Biochemist: The target is a DUF2642 domain-containing protein from a candidate division NC10 bacterium: MKDAVSRFVGQKVIIHLAANWAVIGTVAGVAGDTAEVRDEAGVSTFVNLDRIITIEPYRVQAGTGHYI

The starting antibody Fv, numbered sequentially along each chain, is: VH: EVQLVESGAEVKKPGASVKVSCKASGYTFTYHGMHWVRQAPGQRLEWMGWILPSNGVTKYSQKFQDRVTITRDTSASTAYMELSSLRSEDTAIYYCARDQFLPRRGSGLAKIIGAPYWGQGTLVTVSS VL: QSALTQPASVSGSPGQSITISCTGTSSDIGGDNSVSWFQQHPGKAPKLMLYDDSKRPSGVSSRFSGSKSGNTASLTISGLQAEDEADYYCSSYTDSDYYVFGGGTKLTVL

Predicted starting complex, target first:
Amino acid sequence: MKDAVSRFVGQKVIIHLAANWAVIGTVAGVAGDTAEVRDEAGVSTFVNLDRIITIEPYRVQAGTGHYI
Amino acid sequence: EVQLVESGAEVKKPGASVKVSCKASGYTFTYHGMHWVRQAPGQRLEWMGWILPSNGVTKYSQKFQDRVTITRDTSASTAYMELSSLRSEDTAIYYCARDQFLPRRGSGLAKIIGAPYWGQGTLVTVSS
Amino acid sequence: QSALTQPASVSGSPGQSITISCTGTSSDIGGDNSVSWFQQHPGKAPKLMLYDDSKRPSGVSSRFSGSKSGNTASLTISGLQAEDEADYYCSSYTDSDYYVFGGGTKLTVL
Repeated sequence: MKDAVSRFVGQKVIIHLAANWAVIGTVAGVAGDTAEVRDEAGVSTFVNLDRIITIEPYRVQAGTGHYI
Repeated sequence: EVQLVESGAEVKKPGASVKVSCKASGYTFTYHGMHWVRQAPGQRLEWMGWILPSNGVTKYSQKFQDRVTITRDTSASTAYMELSSLRSEDTAIYYCARDQFLPRRGSGLAKIIGAPYWGQGTLVTVSS
Repeated sequence: QSALTQPASVSGSPGQSITISCTGTSSDIGGDNSVSWFQQHPGKAPKLMLYDDSKRPSGVSSRFSGSKSGNTASLTISGLQAEDEADYYCSSYTDSDYYVFGGGTKLTVL
């Protein structure tokens, strides 16, 4: 998982977590067992690599937005 | 626009298997989990299971775990639900439904919530 | 798999308000678990009316509102109309990553 996440540094991603949660943001870095993911407001979320189900590039498109 | 189009109605005998397909369009198929939900005539909605299309990881209802297999083909943007050892009580409409996520305030976390998009339903009739 | 508890039926007259309850446990309704409500007309797929306890999808009338207190969620329909006659289901994604539905409530508009 560490090597996989490191390939996304600088890229916007969606990460699915084991606990019904997702993280969307730019991978800022990987240190030890932790990935830093930064959103558009600059807020960082630190994700344990052992909690990650999947990681893939994220592109905003119709049908993926939030309800207003 | 998001659409989920399911395969056509099926008539099966007890002991057979059925495989229902759900073709997704209008979004990136791998971004969202897919639920399978059934409804027997006059009965409540029953959750059967869920798949994450990006890697194929599944979670099954304890009621169905011995008989249900949920799969996907990402190149076809299609999810599948297969139910084996059919009984007459498996007569139902089978729906696929795409999940949705909602960002939490003050963080990059988004919670996976209910299902705003549903297939049209597939009637499976199990009779002797 | 446990079902969330809903009344089997509710009725009201045009223009009245009605409330449908949905009761579970701290592991499915309580805490941070998000409750959704679905409307289902005969022969049709369920339609999402409320999510995250009280939020409306685009295109859903403000006559539909929701709340949650403790282990009970509520759907309120104000200004009841004939087209509101349908089955209503609550649902939640549990702490154990299972999805669960309520038993459903038949709303009759008299």

Structural biologist: Every structure and binding effect here is a computational prediction, not a measurement.

Biochemist: What does heavy G108→A + heavy A110→F do?

Structural biologist: It is predicted to improve binding and becomes the current lead. Both substitutions lie in CDR-H3. Heavy 108 trades a backbone hydrogen bond to target T45 for one to the backbone of target I24. Heavy 110 keeps its backbone bond with target A22 and adds a ring against I24. Strand pairing and hydrophobic burial may both help.

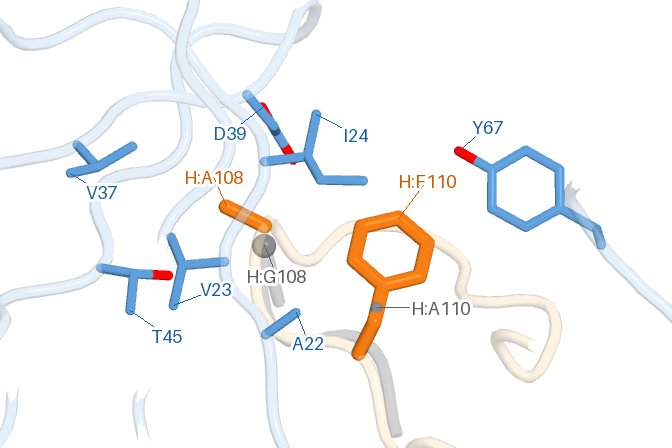
Heavy G108→A + heavy A110→F, with old side chains in gray, new ones in orange, and target residues including A22, I24 and T45 in blue. These views use one predicted model apiece and draw its polar contacts as dashes; a bond that most other predictions lack is treated as absent in the text.

Biochemist: How about heavy Y31→F + heavy F110→L?

Structural biologist: That candidate ranks lower than the current lead. In CDR-H1, heavy F31 still rests against target I14, E56 and Y58, but without the hydroxyl it loses the hydrogen bonds to the backbone of target P57 and R59. Heavy L110 still reaches target I24, so the missing hydroxyl is the more visible suspect.

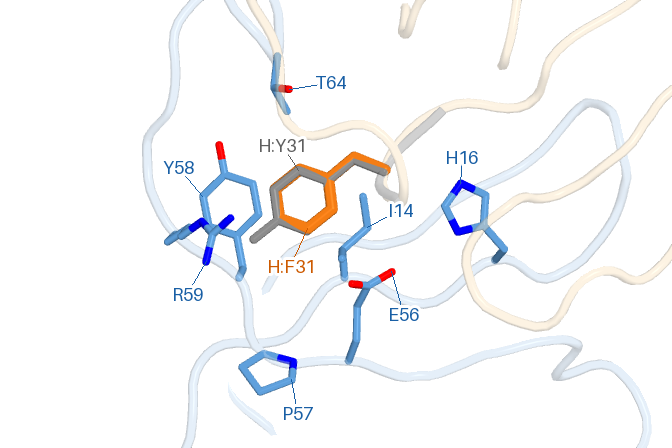
Heavy Y31→F with target I14, E56, P57, Y58 and R59.

Biochemist: And heavy F101→L + heavy L102→I?

Structural biologist: It comes out ahead in the prediction and takes over as the current lead. Heavy 101, in CDR-H3, gives up contacts with target I14, A22, I24, H66 and Y67 to lie against target I68, bonding backbone to backbone. Heavy 102, which only grazed I68, now meets target Y67. The loop seems to hold the target's C-terminal tail better this way.

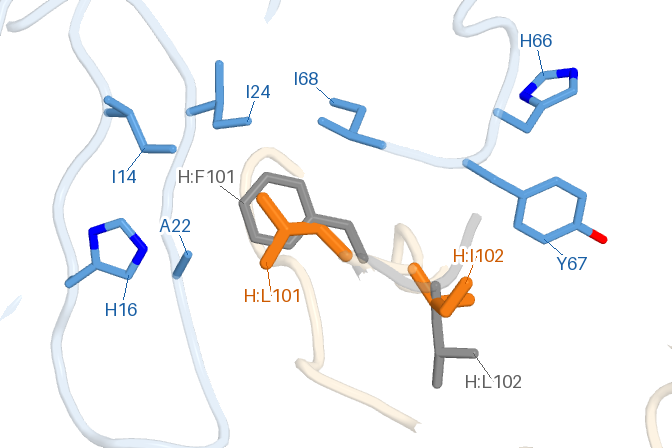
Heavy F101→L + heavy L102→I with target I24, H66, Y67 and I68.

Biochemist: What happens with heavy Q100→M + heavy P103→R?

Structural biologist: This candidate outperforms the current lead in silico and replaces it. Within CDR-H3, heavy M100 settles against target Y67, which the glutamine hardly reached. Heavy 103 exchanges proline's contact with target H66 for a salt bridge to target E40. A flexible nonpolar chain suits an aromatic neighbor, and arginine complements an acid, so either could contribute.

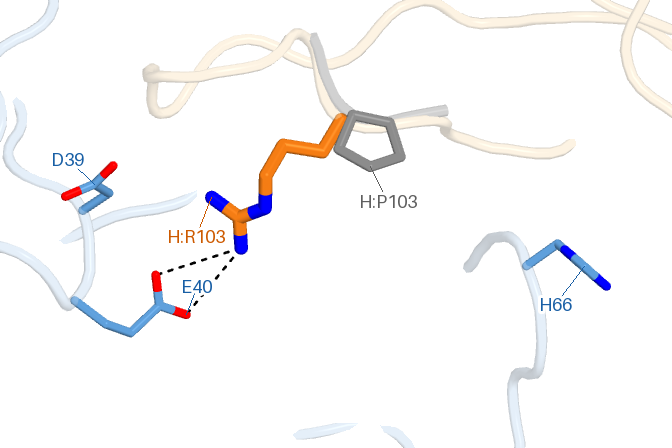
Heavy P103→R with target D39, E40 and H66.

Biochemist: Where does heavy Y31→F + heavy F110→A land?

Structural biologist: Far behind in the prediction. Heavy 31 again loses its bonds to target P57 and R59. Heavy A110 keeps the backbone pairing with target A22 but cannot reach target I24 and I68 as the ring does. Weakening separate anchors together may explain the large drop.

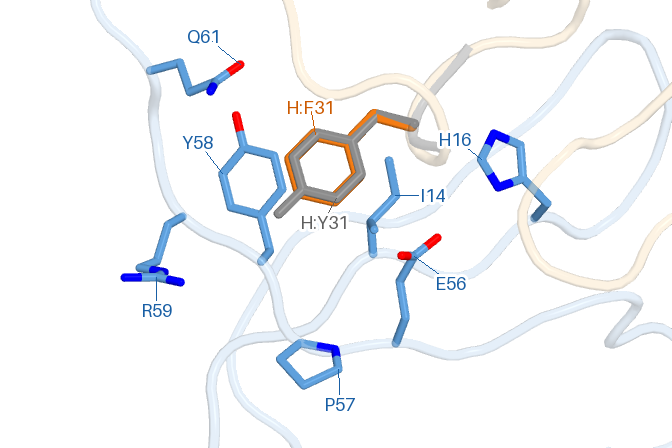
Heavy Y31→F with target P57, Y58, R59 and Q61.

Biochemist: What about heavy K111→R + light Y51→R?

Structural biologist: It ranks far lower, and no reliable binding arrangement emerges. In the current lead, heavy K111 in CDR-H3 lies along target W21, and light Y51 in the framework meets target Y67. Arginine may fit one or both aromatic contacts poorly, but I cannot tell which.

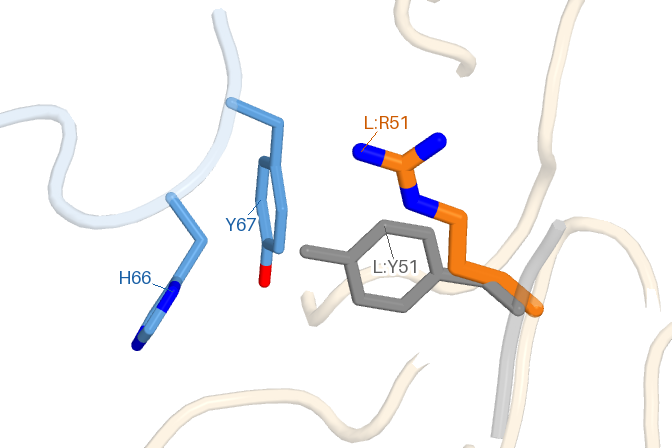
Light Y51→R, overlaid on the earlier design's pose, with target H66 and Y67.

Biochemist: And heavy S54→K + light S58→D?

Structural biologist: It is about level by the score, and the current lead stays. In CDR-H2, heavy 54 loses its hydrogen bond to target T54, while the lysine lies against both T54 and E56, perhaps an even trade. Light 58, in CDR-L2, has no consistent target contact with either side chain.

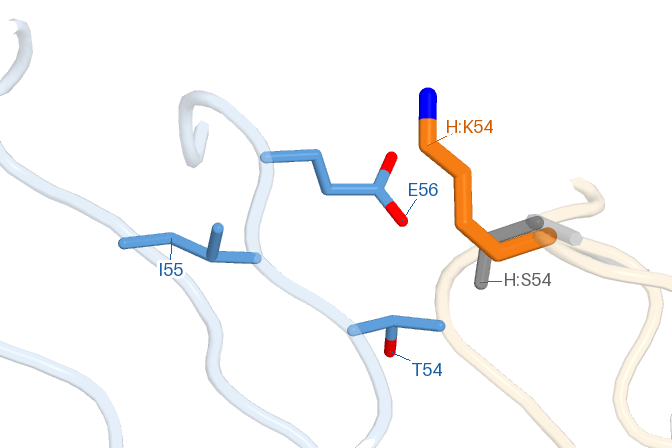
Heavy S54→K with target T54, I55 and E56.

Biochemist: How does heavy Y31→F + heavy I112→P fare?

Structural biologist: It is predicted to impair binding severely, leaving the antibody's placement uncertain. Heavy I112, in CDR-H3, normally contacts target N20, W21 and A22 and pairs with the N20 backbone. Proline has no amide hydrogen and restricts the backbone, so it could disrupt that pairing, on top of the lost hydroxyl at heavy 31.

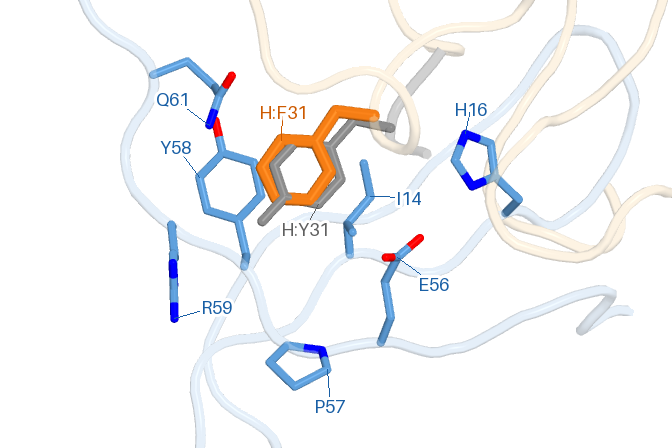
Heavy Y31→F, overlaid on the earlier design's pose, with target P57, Y58 and R59.

Biochemist: What comes of heavy Y31→I + heavy N55→V?

Structural biologist: The candidate underperforms in silico. Heavy I31 preserves packing with target I14, E56, Y58 and Q61, but not the bonds to P57 and R59. Heavy V55, in CDR-H2, touches target T54 as asparagine did, while heavy S54 loses its hydrogen bond there. Packing alone appears insufficient in this region.

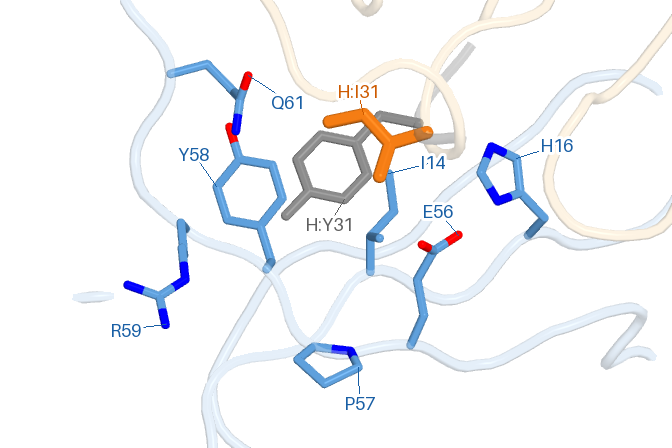
Heavy Y31→I with target I14, E56, Y58 and Q61.

Biochemist: And heavy M100→Q + light D97→L?

Structural biologist: By the score, it is inferior. Heavy Q100 bonds to the backbone of target H66 and touches I68, but gives up methionine's contact with target Y67. Heavy T28 and Y31 also move from target Q61 to H66. Light 97, in CDR-L3, contacts target A19 either way. This suggests methionine is useful, although the light substitution could also cost something.

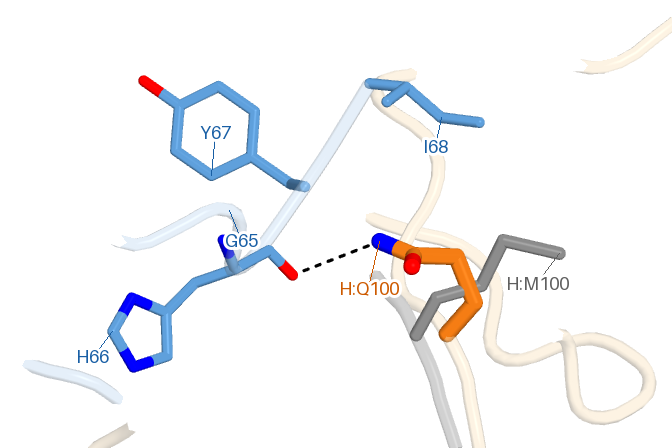
Heavy M100→Q with target H66, Y67 and I68.

Biochemist: What is the result for heavy Y31→T + heavy S107→A?

Structural biologist: It comes out far behind, without a dependable predicted complex. Heavy S107, in CDR-H3, only brushes target D39 and T45 in the current lead, whereas heavy Y31 is extensively engaged. Threonine's inability to match tyrosine's reach seems the likelier cause.

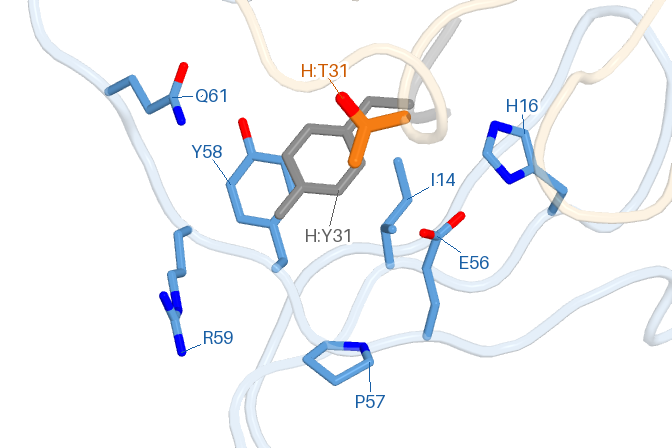
Heavy Y31→T, overlaid on the earlier design's pose, with target I14, E56 and Y58.

Biochemist: How about heavy Y31→Q + heavy Y117→W?

Structural biologist: That ranks much lower. Heavy Q31 keeps much of the packing and the bond to target P57, but loses the bond to R59. Heavy 117, in CDR-H3, moves from a marginal contact with target Y67 onto target G65, and heavy T28 loses its bonds to target Q61. With so much retained, the contacts do not fully explain the drop's size.

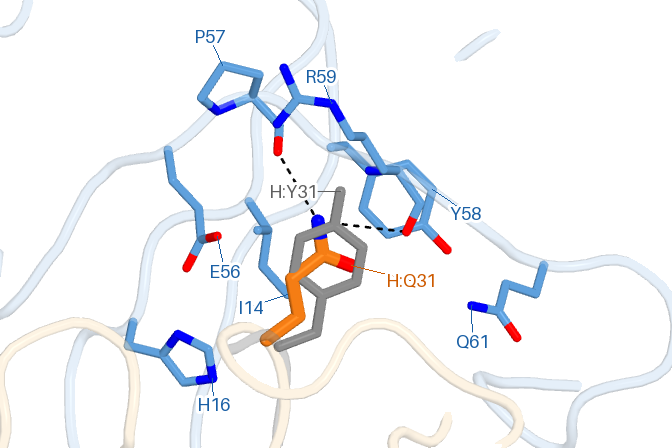
Heavy Y31→Q with target P57, R59 and Q61.

Biochemist: What does heavy G106→M + light R56→Q give?

Structural biologist: A large predicted impairment of binding, with no trustworthy pose. In the current lead, heavy G106 only skims target D39 and V43, and light R56 in CDR-L2 makes no lasting target contact, so direct contacts offer little explanation. Glycine might permit a bend that CDR-H3 needs.

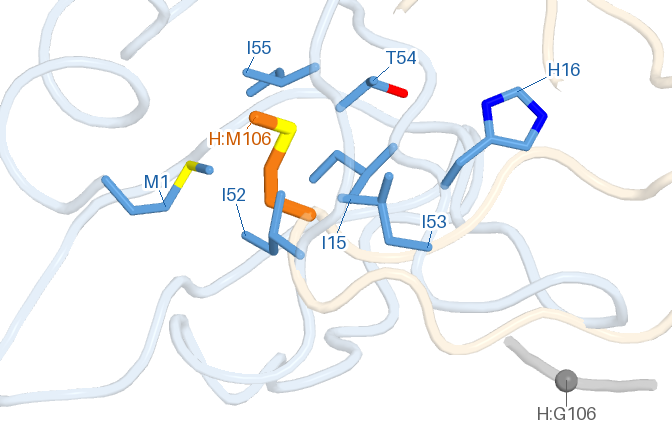
Heavy G106→M, overlaid on the earlier design's pose, with target H16, I53 and T54.

Biochemist: And heavy Y31→S + heavy P116→V?

Structural biologist: It falls behind the current lead in the prediction. The small heavy S31 scarcely reaches target I14, H16 and E56, and heavy V116, in CDR-H3, loses proline's contact with target Y67. Both substitutions remove packing, so either could be responsible.

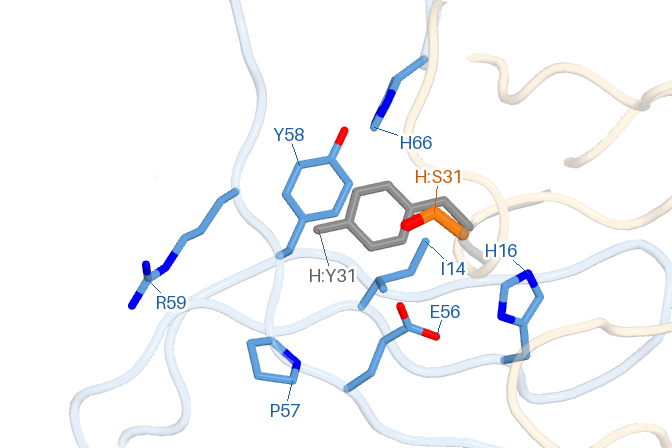
Heavy Y31→S with target I14, H16, E56 and H66.

Biochemist: Where does heavy Y31→R + heavy R103→N rank?

Structural biologist: Far lower, and the modelled pose is too uncertain to read. Neutral asparagine cannot reproduce the salt bridge from heavy R103 to target E40. Arginine at heavy 31 might seem suited to nearby target E56, but it probably replaces the ring and hydroxyl poorly.

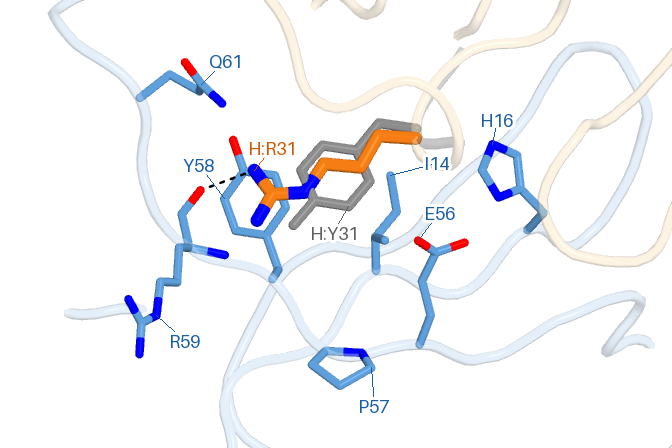
Heavy Y31→R, overlaid on the earlier design's pose, with target E56, P57 and R59.

Biochemist: What about heavy Y31→M + light D97→L?

Structural biologist: It underperforms by a wide margin in silico, and the pose shifts. Heavy M31 lies against target Y58, V60 and H66, without the former hydrogen bonds to H16, P57 and R59. Light 97 moves from target A19 to I53, and heavy T28 and T30 lose their bonds to target Q61 and E56. The original polar groups may help hold the antibody in register.

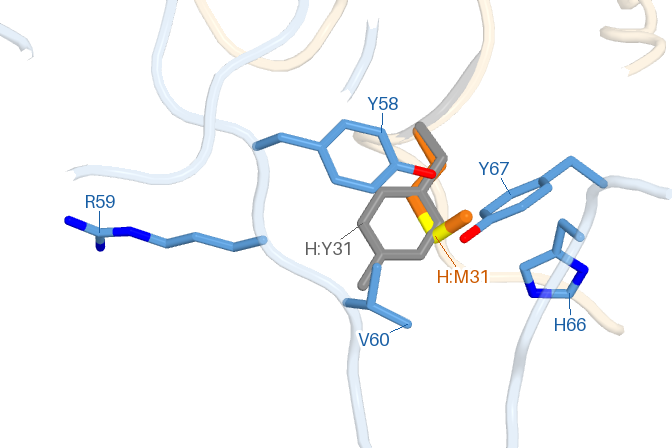
Heavy Y31→M, with the old binder overlaid on the new pose, beside target Y58, V60 and H66.

Biochemist: How does heavy T30→N + heavy Y117→I do?

Structural biologist: It is inferior by the score. Heavy N30, in CDR-H1, keeps the hydrogen bond to target E56 and adds packing there, while heavy I117 loses a faint contact with target Y67. Elsewhere, heavy T28 loses its backbone bond to target Q61 and heavy S54 its bond to target T54. New contacts form with target I53 and I68, though, so the cause is unclear.

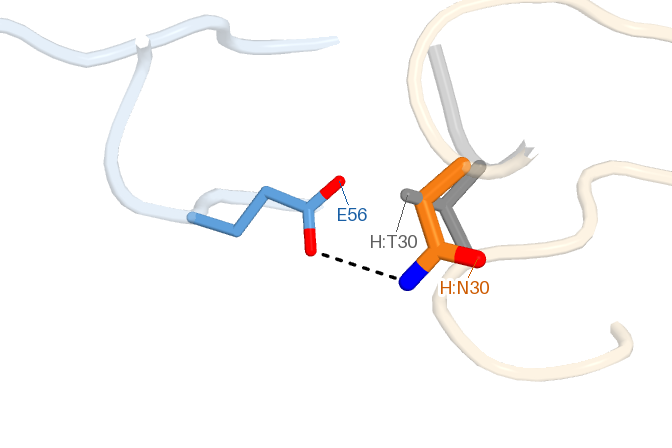
Heavy T30→N with target E56.

Biochemist: Which design is best overall?

Structural biologist: The one carrying heavy Q100→M + F101→L + L102→I + P103→R + G108→A + A110→F, all in CDR-H3. It ranks far higher than the start and has a confidently predicted interface: VH: EVQLVESGAEVKKPGASVKVSCKASGYTFTYHGMHWVRQAPGQRLEWMGWILPSNGVTKYSQKFQDRVTITRDTSASTAYMELSSLRSEDTAIYYCARDMLIRRRGSALFKIIGAPYWGQGTLVTVSS VL: QSALTQPASVSGSPGQSITISCTGTSSDIGGDNSVSWFQQHPGKAPKLMLYDDSKRPSGVSSRFSGSKSGNTASLTISGLQAEDEADYYCSSYTDSDYYVFGGGTKLTVL

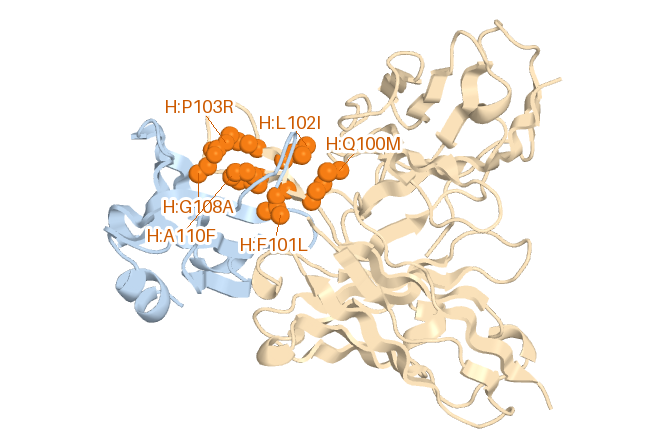
The whole final complex, with the target in pale blue, the binder in pale orange and side chains that differ from the start as orange spheres.

Biochemist: So what does this target want from a binder?

Structural biologist: The predictions favor a CDR-H3 whose backbone pairs with target I24, A22 and N20 through heavy 108, 110 and 112. They favor a large hydrophobic side chain such as phenylalanine at heavy 110, with heavy R104, L109, K111 and I112 around target W21. Nonpolar residues at heavy 100 to 102 hold the target's Y67 and I68, supported by heavy P116 and light Y51, while a positive charge at heavy 103 meets target E40.

In CDR-H1 they favor tyrosine at heavy 31, combining ring packing with hydrogen bonds to the target backbone at P57 and R59, alongside heavy T28 and T30 bonding to target Q61 and E56. Every candidate that replaces this tyrosine ranks lower, so it is safest left alone. Also best avoided are proline at heavy 112, bulk at heavy 106, leucine at light 97, and the arginine pair at heavy 111 and light 51. Heavy 54 and light 58 look more tolerant. Since the substitutions all come in pairs, these preferences at individual positions remain inferences.